A phenylalanine flanked by methionines marks a largely hydrophobic site on Protein C10 from Bemisia tabaci, the target of a 69-residue helical minibinder. All structures and effects on binding here are computed rather than measured, and may be mistaken.

The target sequence, possibly one domain of the protein: MGDSSTFDVETAKAALMDILEAFEKHEQAPKLEQAKKNCGNDMLKTMQYVFPILVQIQMDVIKKYGFSDDRKGIVQFTQEIKVLEQEDETIMNLHGQIRSYFMPPINITNEALL

The starting binder: QPSEAEKLKERLQLFYELMKSAAFDDPEEFRTFLARLSKLAEEIEEIGDPEERESLEEKLKEIRKRARQ

Backbone model:
Amino acid sequence: MGDSSTFDVETAKAALMDILEAFEKHEQAPKLEQAKKNCGNDMLKTMQYVFPILVQIQMDVIKKYGFSDDRKGIVQFTQEIKVLEQEDETIMNLHGQIRSYFMPPINITNEALL
Amino acid sequence: QPSEAEKLKERLQLFYELMKSAAFDDPEEFRTFLARLSKLAEEIEEIGDPEERESLEEKLKEIRKRARQ
């Protein structure tokens, strides 16, 4: 049995996977999907309507890992993940998948070069 | 009781924090982040309430400045 209270790599992976699963299976997941459809590629609307749902789901998950279920807890969780992702490619990949939920679709690639 | 503008500024700060490591580590992610900020700037210009618009423009300038570091 571990005697450390620190947030380690294996616990971080479990937390990140739980968040990703919750984005699909949480009771608010249908509301999340509808909000994403309603916002389309609009970044401001996404911040208005999608972000609060993502944040709520994240708060529900991270409290199980000892973080406050509020904005301070999300900030602290994110900061700890950012440290760990520098050392672990799986954490980097999982965190990237979470970030993609905050990003509306956008046509930014080859068209910007014309 | 936060205003709509304050809520949006908090969410913009969150977005910056989420993208920060990607923006430093991968040039494609950094370019994408900058493109998303530009799109956001255009959308903010369409806000009718000038106090809300100016408050968000100020926050966006702050974020752009930090991102260049």

Each design is compared with the reference, initially the starting binder, and only mutations that improve on it are carried forward.

## Tryptophan at 40

What does tryptophan in place of Leu40, on the binder's second helix, do? Computed binding goes down sharply. Leucine nestles against the target's Met43, Leu44 and Met47. Tryptophan keeps the methionines but loses Leu44, suggesting that the ring fits poorly.

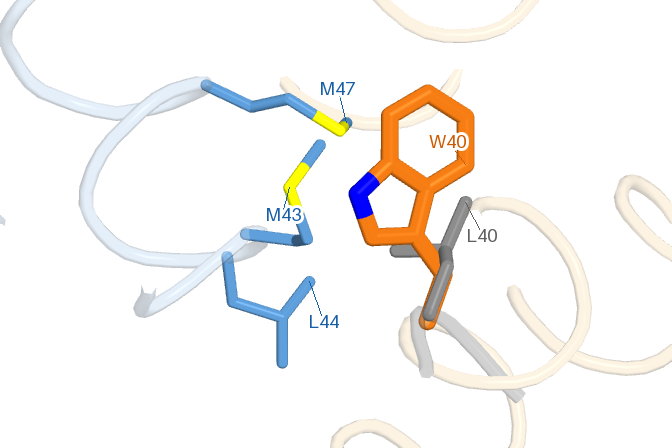
Tryptophan (orange) in place of Leu40 (gray), with the target's Met43, Leu44 and Met47 (blue). In every panel, a dashed line is a polar contact in that particular model; only those that persist from model to model count as bonds in the text.

## Glycine at 40

And glycine in place of Leu40? It is predicted to be very damaging. No reliable bound arrangement emerges, probably because glycine removes the hydrophobic side chain and weakens the helix.

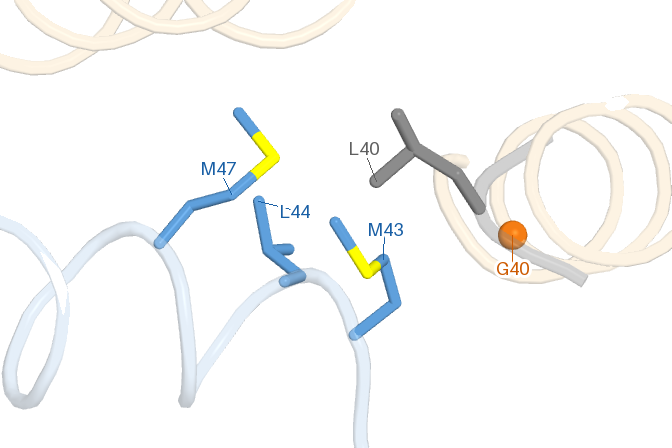
Glycine in place of Leu40, overlaid on the reference pose, with the target's Met43, Leu44 and Met47.

## Arginine at 39

How does arginine in place of Lys39, next door, fare? It is expected to hurt badly. Both residues hydrogen-bond to the backbone of the target's Asn41, though only lysine also rests against that residue. So small a difference hardly explains the drop.

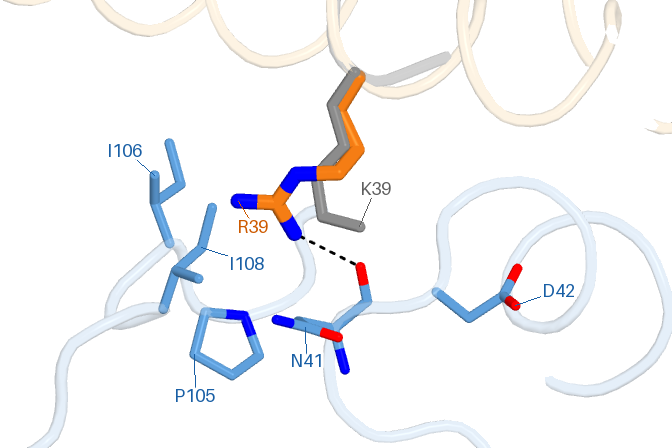
Arginine in place of Lys39, with the target's Asn41, Asp42, Pro105, Ile106 and Ile108.

## Asparagine at 11

What about asparagine in place of Arg11, on the first helix? Computed binding goes up, and this design becomes the reference. Asparagine keeps arginine's hydrogen bond to the backbone of the target's Met47 and its contact with Phe51, but no longer lies against Met47 or Pro52.

The binder shifts, bringing its Leu12 to the target's Met47 and its Leu14 to the target's Phe51 and Val55. The shorter side chain may let the helix settle onto this hydrophobic surface.

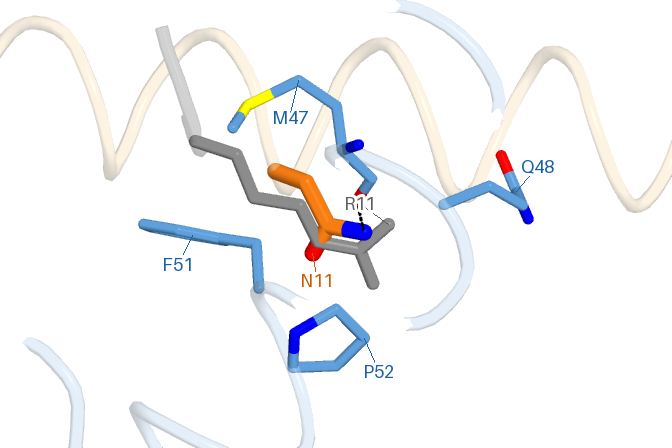
Asparagine in place of Arg11, with the target's Met47, Gln48, Phe51 and Pro52.

## Positions 17, 18 and 43

What follows from lysine in place of Glu17, valine in place of Leu18 and aspartate in place of Glu43? Together they are predicted to be highly damaging. On the first helix, lysine forfeits a salt bridge to the target's Arg71, and valine only grazes the target where leucine lay against Phe51, Ile74 and Val75. On the second, aspartate keeps glutamate's hydrogen bonds to the target's Met43 and Leu44 backbone but fits less snugly. Any of these could contribute.

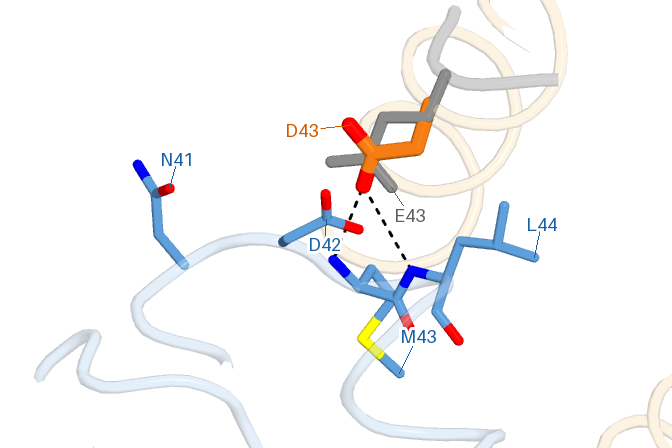
Aspartate in place of Glu43, with the target's Asn41, Asp42, Met43 and Leu44.

## Alanine at 33

Does alanine in place of Phe33, on the second helix, matter? Computed binding falls steeply, and the complex cannot be modelled with confidence. The phenylalanine only brushes the target's Met103, so its main role may be to support the binder's fold.

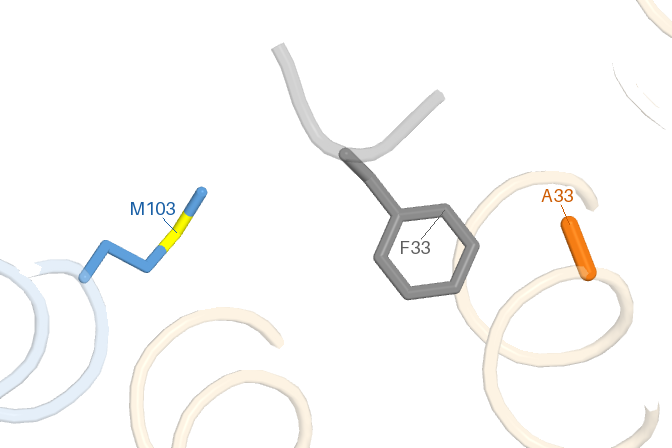
Alanine in place of Phe33, overlaid on the reference pose, with the target's Met103.

## Positions 13, 36 and 43

How does the binder take tryptophan in place of Gln13, Arg36 and Glu43? The trio is expected to hurt severely. Trp13, on the first helix, loosens glutamine's contact with the target's Arg71. On the second, Trp36 spreads over more hydrophobic surface but loses arginine's hydrogen bonds to the target's Met103 and Pro104 backbone, while Trp43 loses those to Met43 and Leu44. Added bulk apparently cannot make up for these losses.

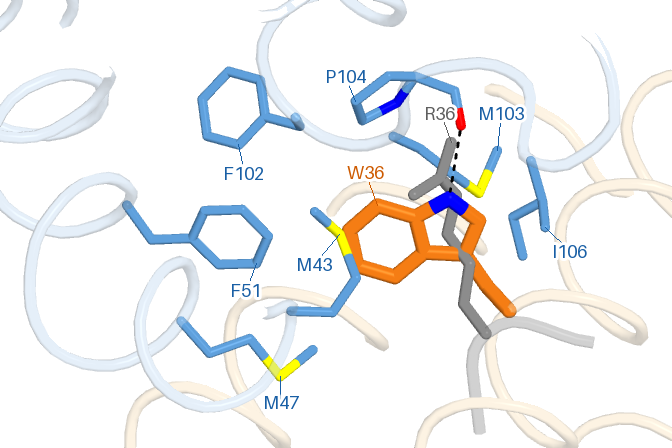
Tryptophan in place of Arg36, with the target's Met43, Met47, Phe51, Phe102, Met103, Pro104 and Ile106.

## Positions 15, 22 and 39

What comes of tryptophan in place of Phe15, threonine in place of Ala22 and glutamine in place of Lys39? The combination is predicted to be advantageous and becomes the reference. On the first helix, Trp15 keeps phenylalanine's contacts with the target's Met43, Met47 and Phe51, gives up Met103, and hydrogen-bonds to the Phe102 backbone. Thr22 adds hydrogen bonds to the target's Arg99. Gln39 trades contact with the target's Ile106 for a hydrogen bond to the Asn41 backbone. These bonds plausibly help, but no single mutation can be credited.

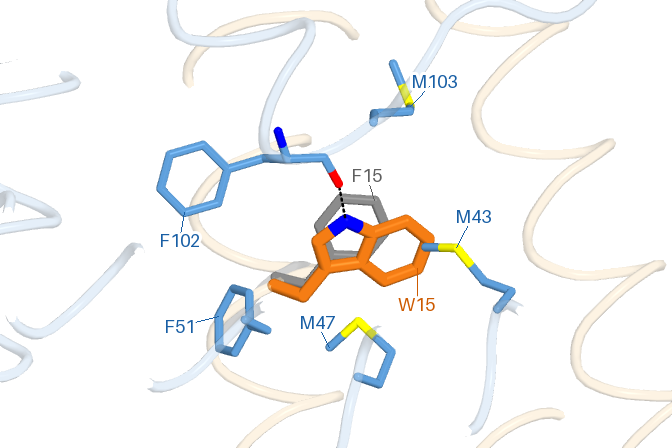
Tryptophan in place of Phe15, with the target's Met43, Met47, Phe51, Phe102 and Met103.

## Positions 29, 43 and 68

What happens with phenylalanine in place of Glu29, asparagine in place of Glu43 and alanine in place of Arg68? Computed binding goes far down. Phe29, on the second helix, touches the target's Arg99 and Met103 but cannot form glutamate's salt bridge to Arg99. Asn43 keeps the backbone hydrogen bonds while covering less surface, and position 68, on the third helix, makes no lasting contact either way. The salt bridge is one suspect.

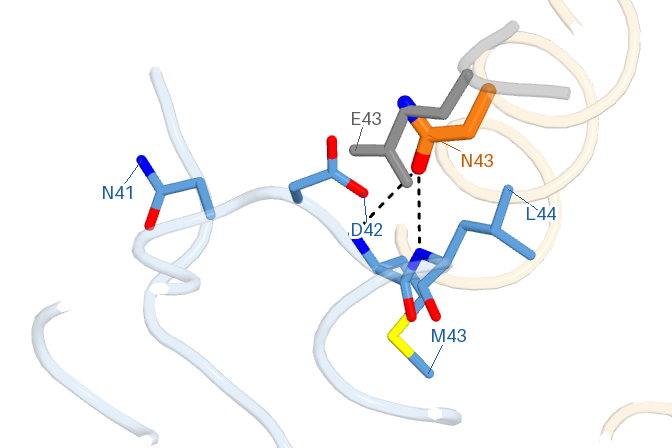
Asparagine in place of Glu43, with the target's Asn41, Asp42, Met43 and Leu44.

## Proline at 21

What is the effect of proline in place of Ser21, late in the first helix? A large drop in binding is predicted. Serine's contact with the target's Thr78 disappears, and the binder's Thr22 loses its hydrogen bonds to the target's Arg99. Proline, lacking a backbone NH, probably distorts this turn.

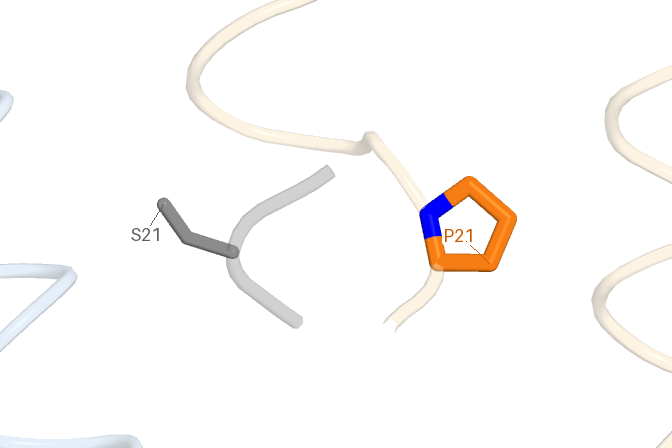
Proline in place of Ser21, with the old binder overlaid on the new pose and no target residue near enough to draw.

## Valine at 63

What of valine in place of Ile63, on the third helix? It is expected to hurt. Neither residue stays in touch with the target, yet the binder's Leu12 and Ile44 lose hydrophobic contacts with it. The cause is unclear, though the binder's interior may be disturbed.

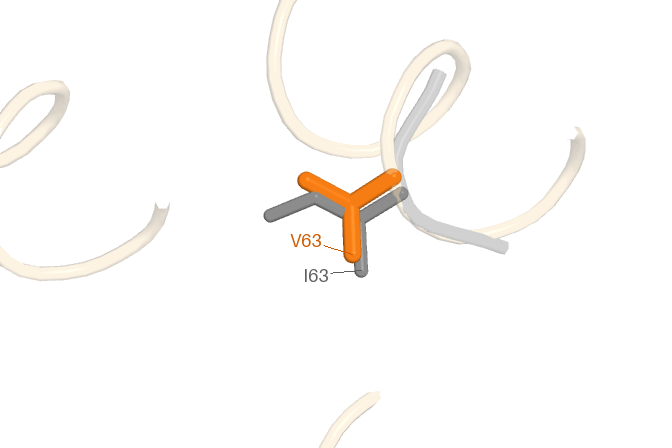
Valine in place of Ile63, with no target residue near enough to draw.

## Phenylalanine at 40

Does phenylalanine in place of Leu40 change things? Computed binding goes down. The ring adds the target's Met47 to leucine's current partners, Met43 and Leu44, but the binder's Leu8 and Ile47 lose hold of that same Leu44. The extra bulk may push neighboring contacts apart.

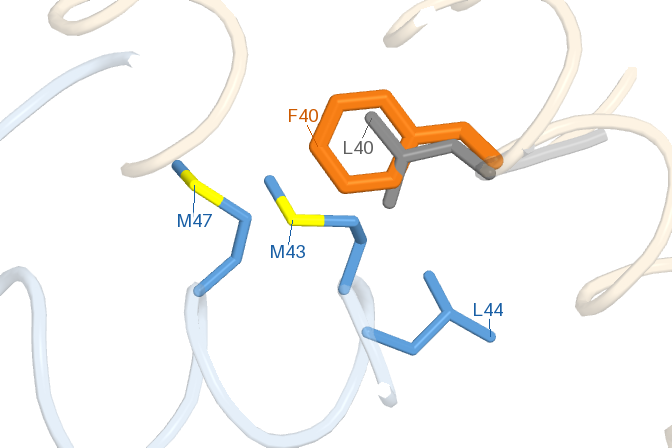
Phenylalanine in place of Leu40, with the target's Met43, Leu44 and Met47.

## Positions 8, 40 and 43

How do phenylalanine in place of Leu8, isoleucine in place of Leu40 and tyrosine in place of Glu43 fare? The set is predicted to be very damaging. Phe8, on the first helix, loses the target's Gln48, Ile40 exchanges the target's Leu44 for Met47, and Tyr43 gives up the backbone hydrogen bonds. The binder's Leu14 also leaves the target's Phe51 and Val55, so the blame cannot be apportioned.

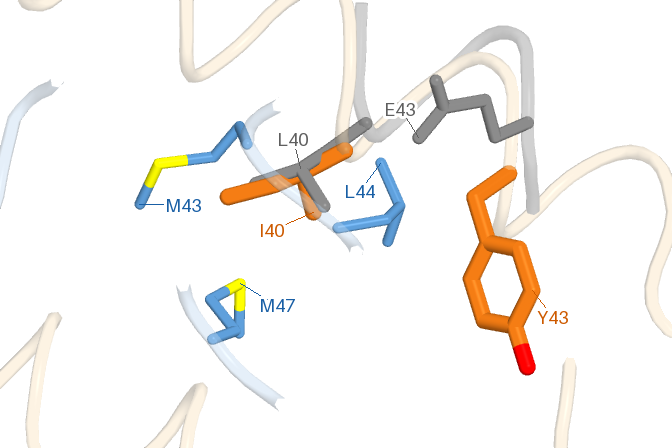
Tyrosine in place of Glu43 and isoleucine in place of Leu40, with the old binder overlaid on the new pose and the target's Met43, Leu44 and Met47.

## Positions 11, 17 and 34

What about leucine in place of Asn11, tryptophan in place of Glu17 and tryptophan in place of Leu34? Together they are expected to hurt. Leu11 lies against the target's Met47 and Pro52 without asparagine's hydrogen bond. Trp17 reaches the target's Val75, Thr78 and Gln79 but abandons the Arg71 salt bridge. Position 34, on the second helix, stays clear of the target. The new hydrophobic contacts seem insufficient compensation.

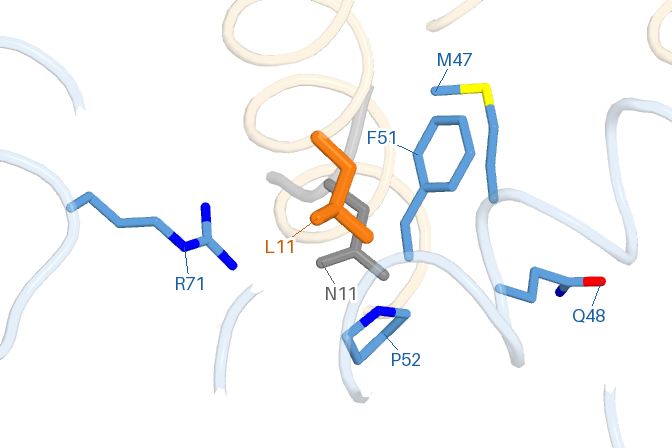
Leucine in place of Asn11, with the target's Met47, Gln48, Phe51, Pro52 and Arg71.

## Isoleucine at 8

Does isoleucine in place of Leu8 make a difference? It is predicted to be tolerated, with no clear gain, so leucine stays. Isoleucine keeps the target's Leu44 and Gln48 but misses Met47, while the binder's Glu4 gains a hydrogen bond to that glutamine, perhaps balancing the loss.

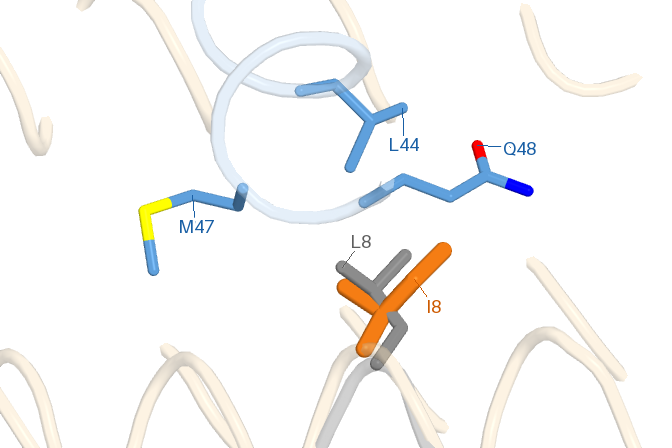
Isoleucine in place of Leu8, with the target's Leu44, Met47 and Gln48.

## Serine at 25

What does serine in place of Asp25, in the loop after the first helix, do? Computed binding goes down. The salt bridge to the target's Lys82 vanishes, as do hydrogen bonds from the binder's Thr22 to the target's Arg99. The charge pair may steady this end of the interface.

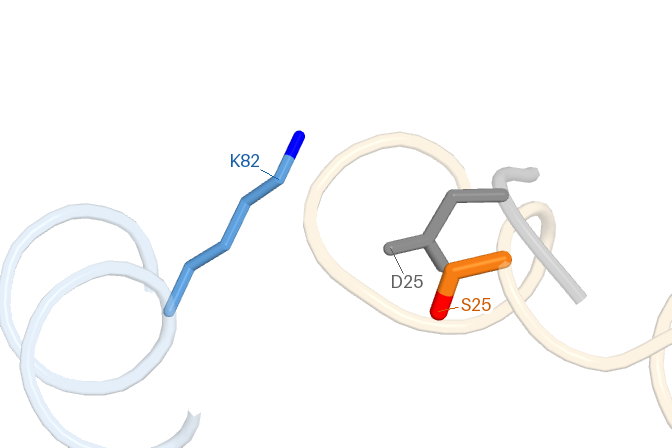
Serine in place of Asp25, with the target's Lys82.

## What the target wants

The best design carries Asn11, Trp15, Thr22 and Gln39. It is predicted to bind far better than the starting binder, with a confidently modelled interface.

Its sequence: QPSEAEKLKENLQLWYELMKSTAFDDPEEFRTFLARLSQLAEEIEEIGDPEERESLEEKLKEIRKRARQ

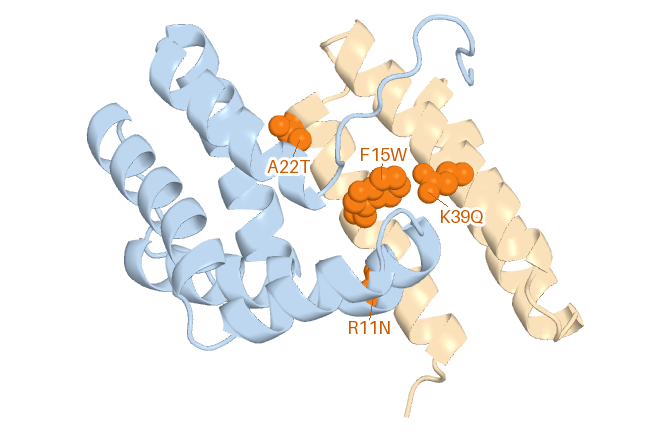
The final complex, with the target pale blue, the binder pale orange and side chains that differ from the start as orange spheres.

The predictions favor a close hydrophobic fit over the target's Met43, Leu44, Met47 and Phe51. The binder supplies leucine or isoleucine at 8, leucines at 12, 14 and 18, tryptophan at 15, and leucine at 40, where no tested alternative does as well.

They also favor polar groups that meet the target's backbone: the binder's Asn11, Arg36, Gln39 and Glu43, along with the ring NH of Trp15. Acidic residues at 17, 25 and 29 pair with the target's Arg71, Lys82 and Arg99 respectively, and the binder's Thr22 also engages that last arginine. Several of these preferences rest on combined mutations and remain tentative.

The computed results argue against trading these polar contacts for bulk, placing rings or glycine at 40, arginine at 39 or proline at 21, and trimming the binder's Phe33 or Ile63, which seem to matter despite little or no contact with the target.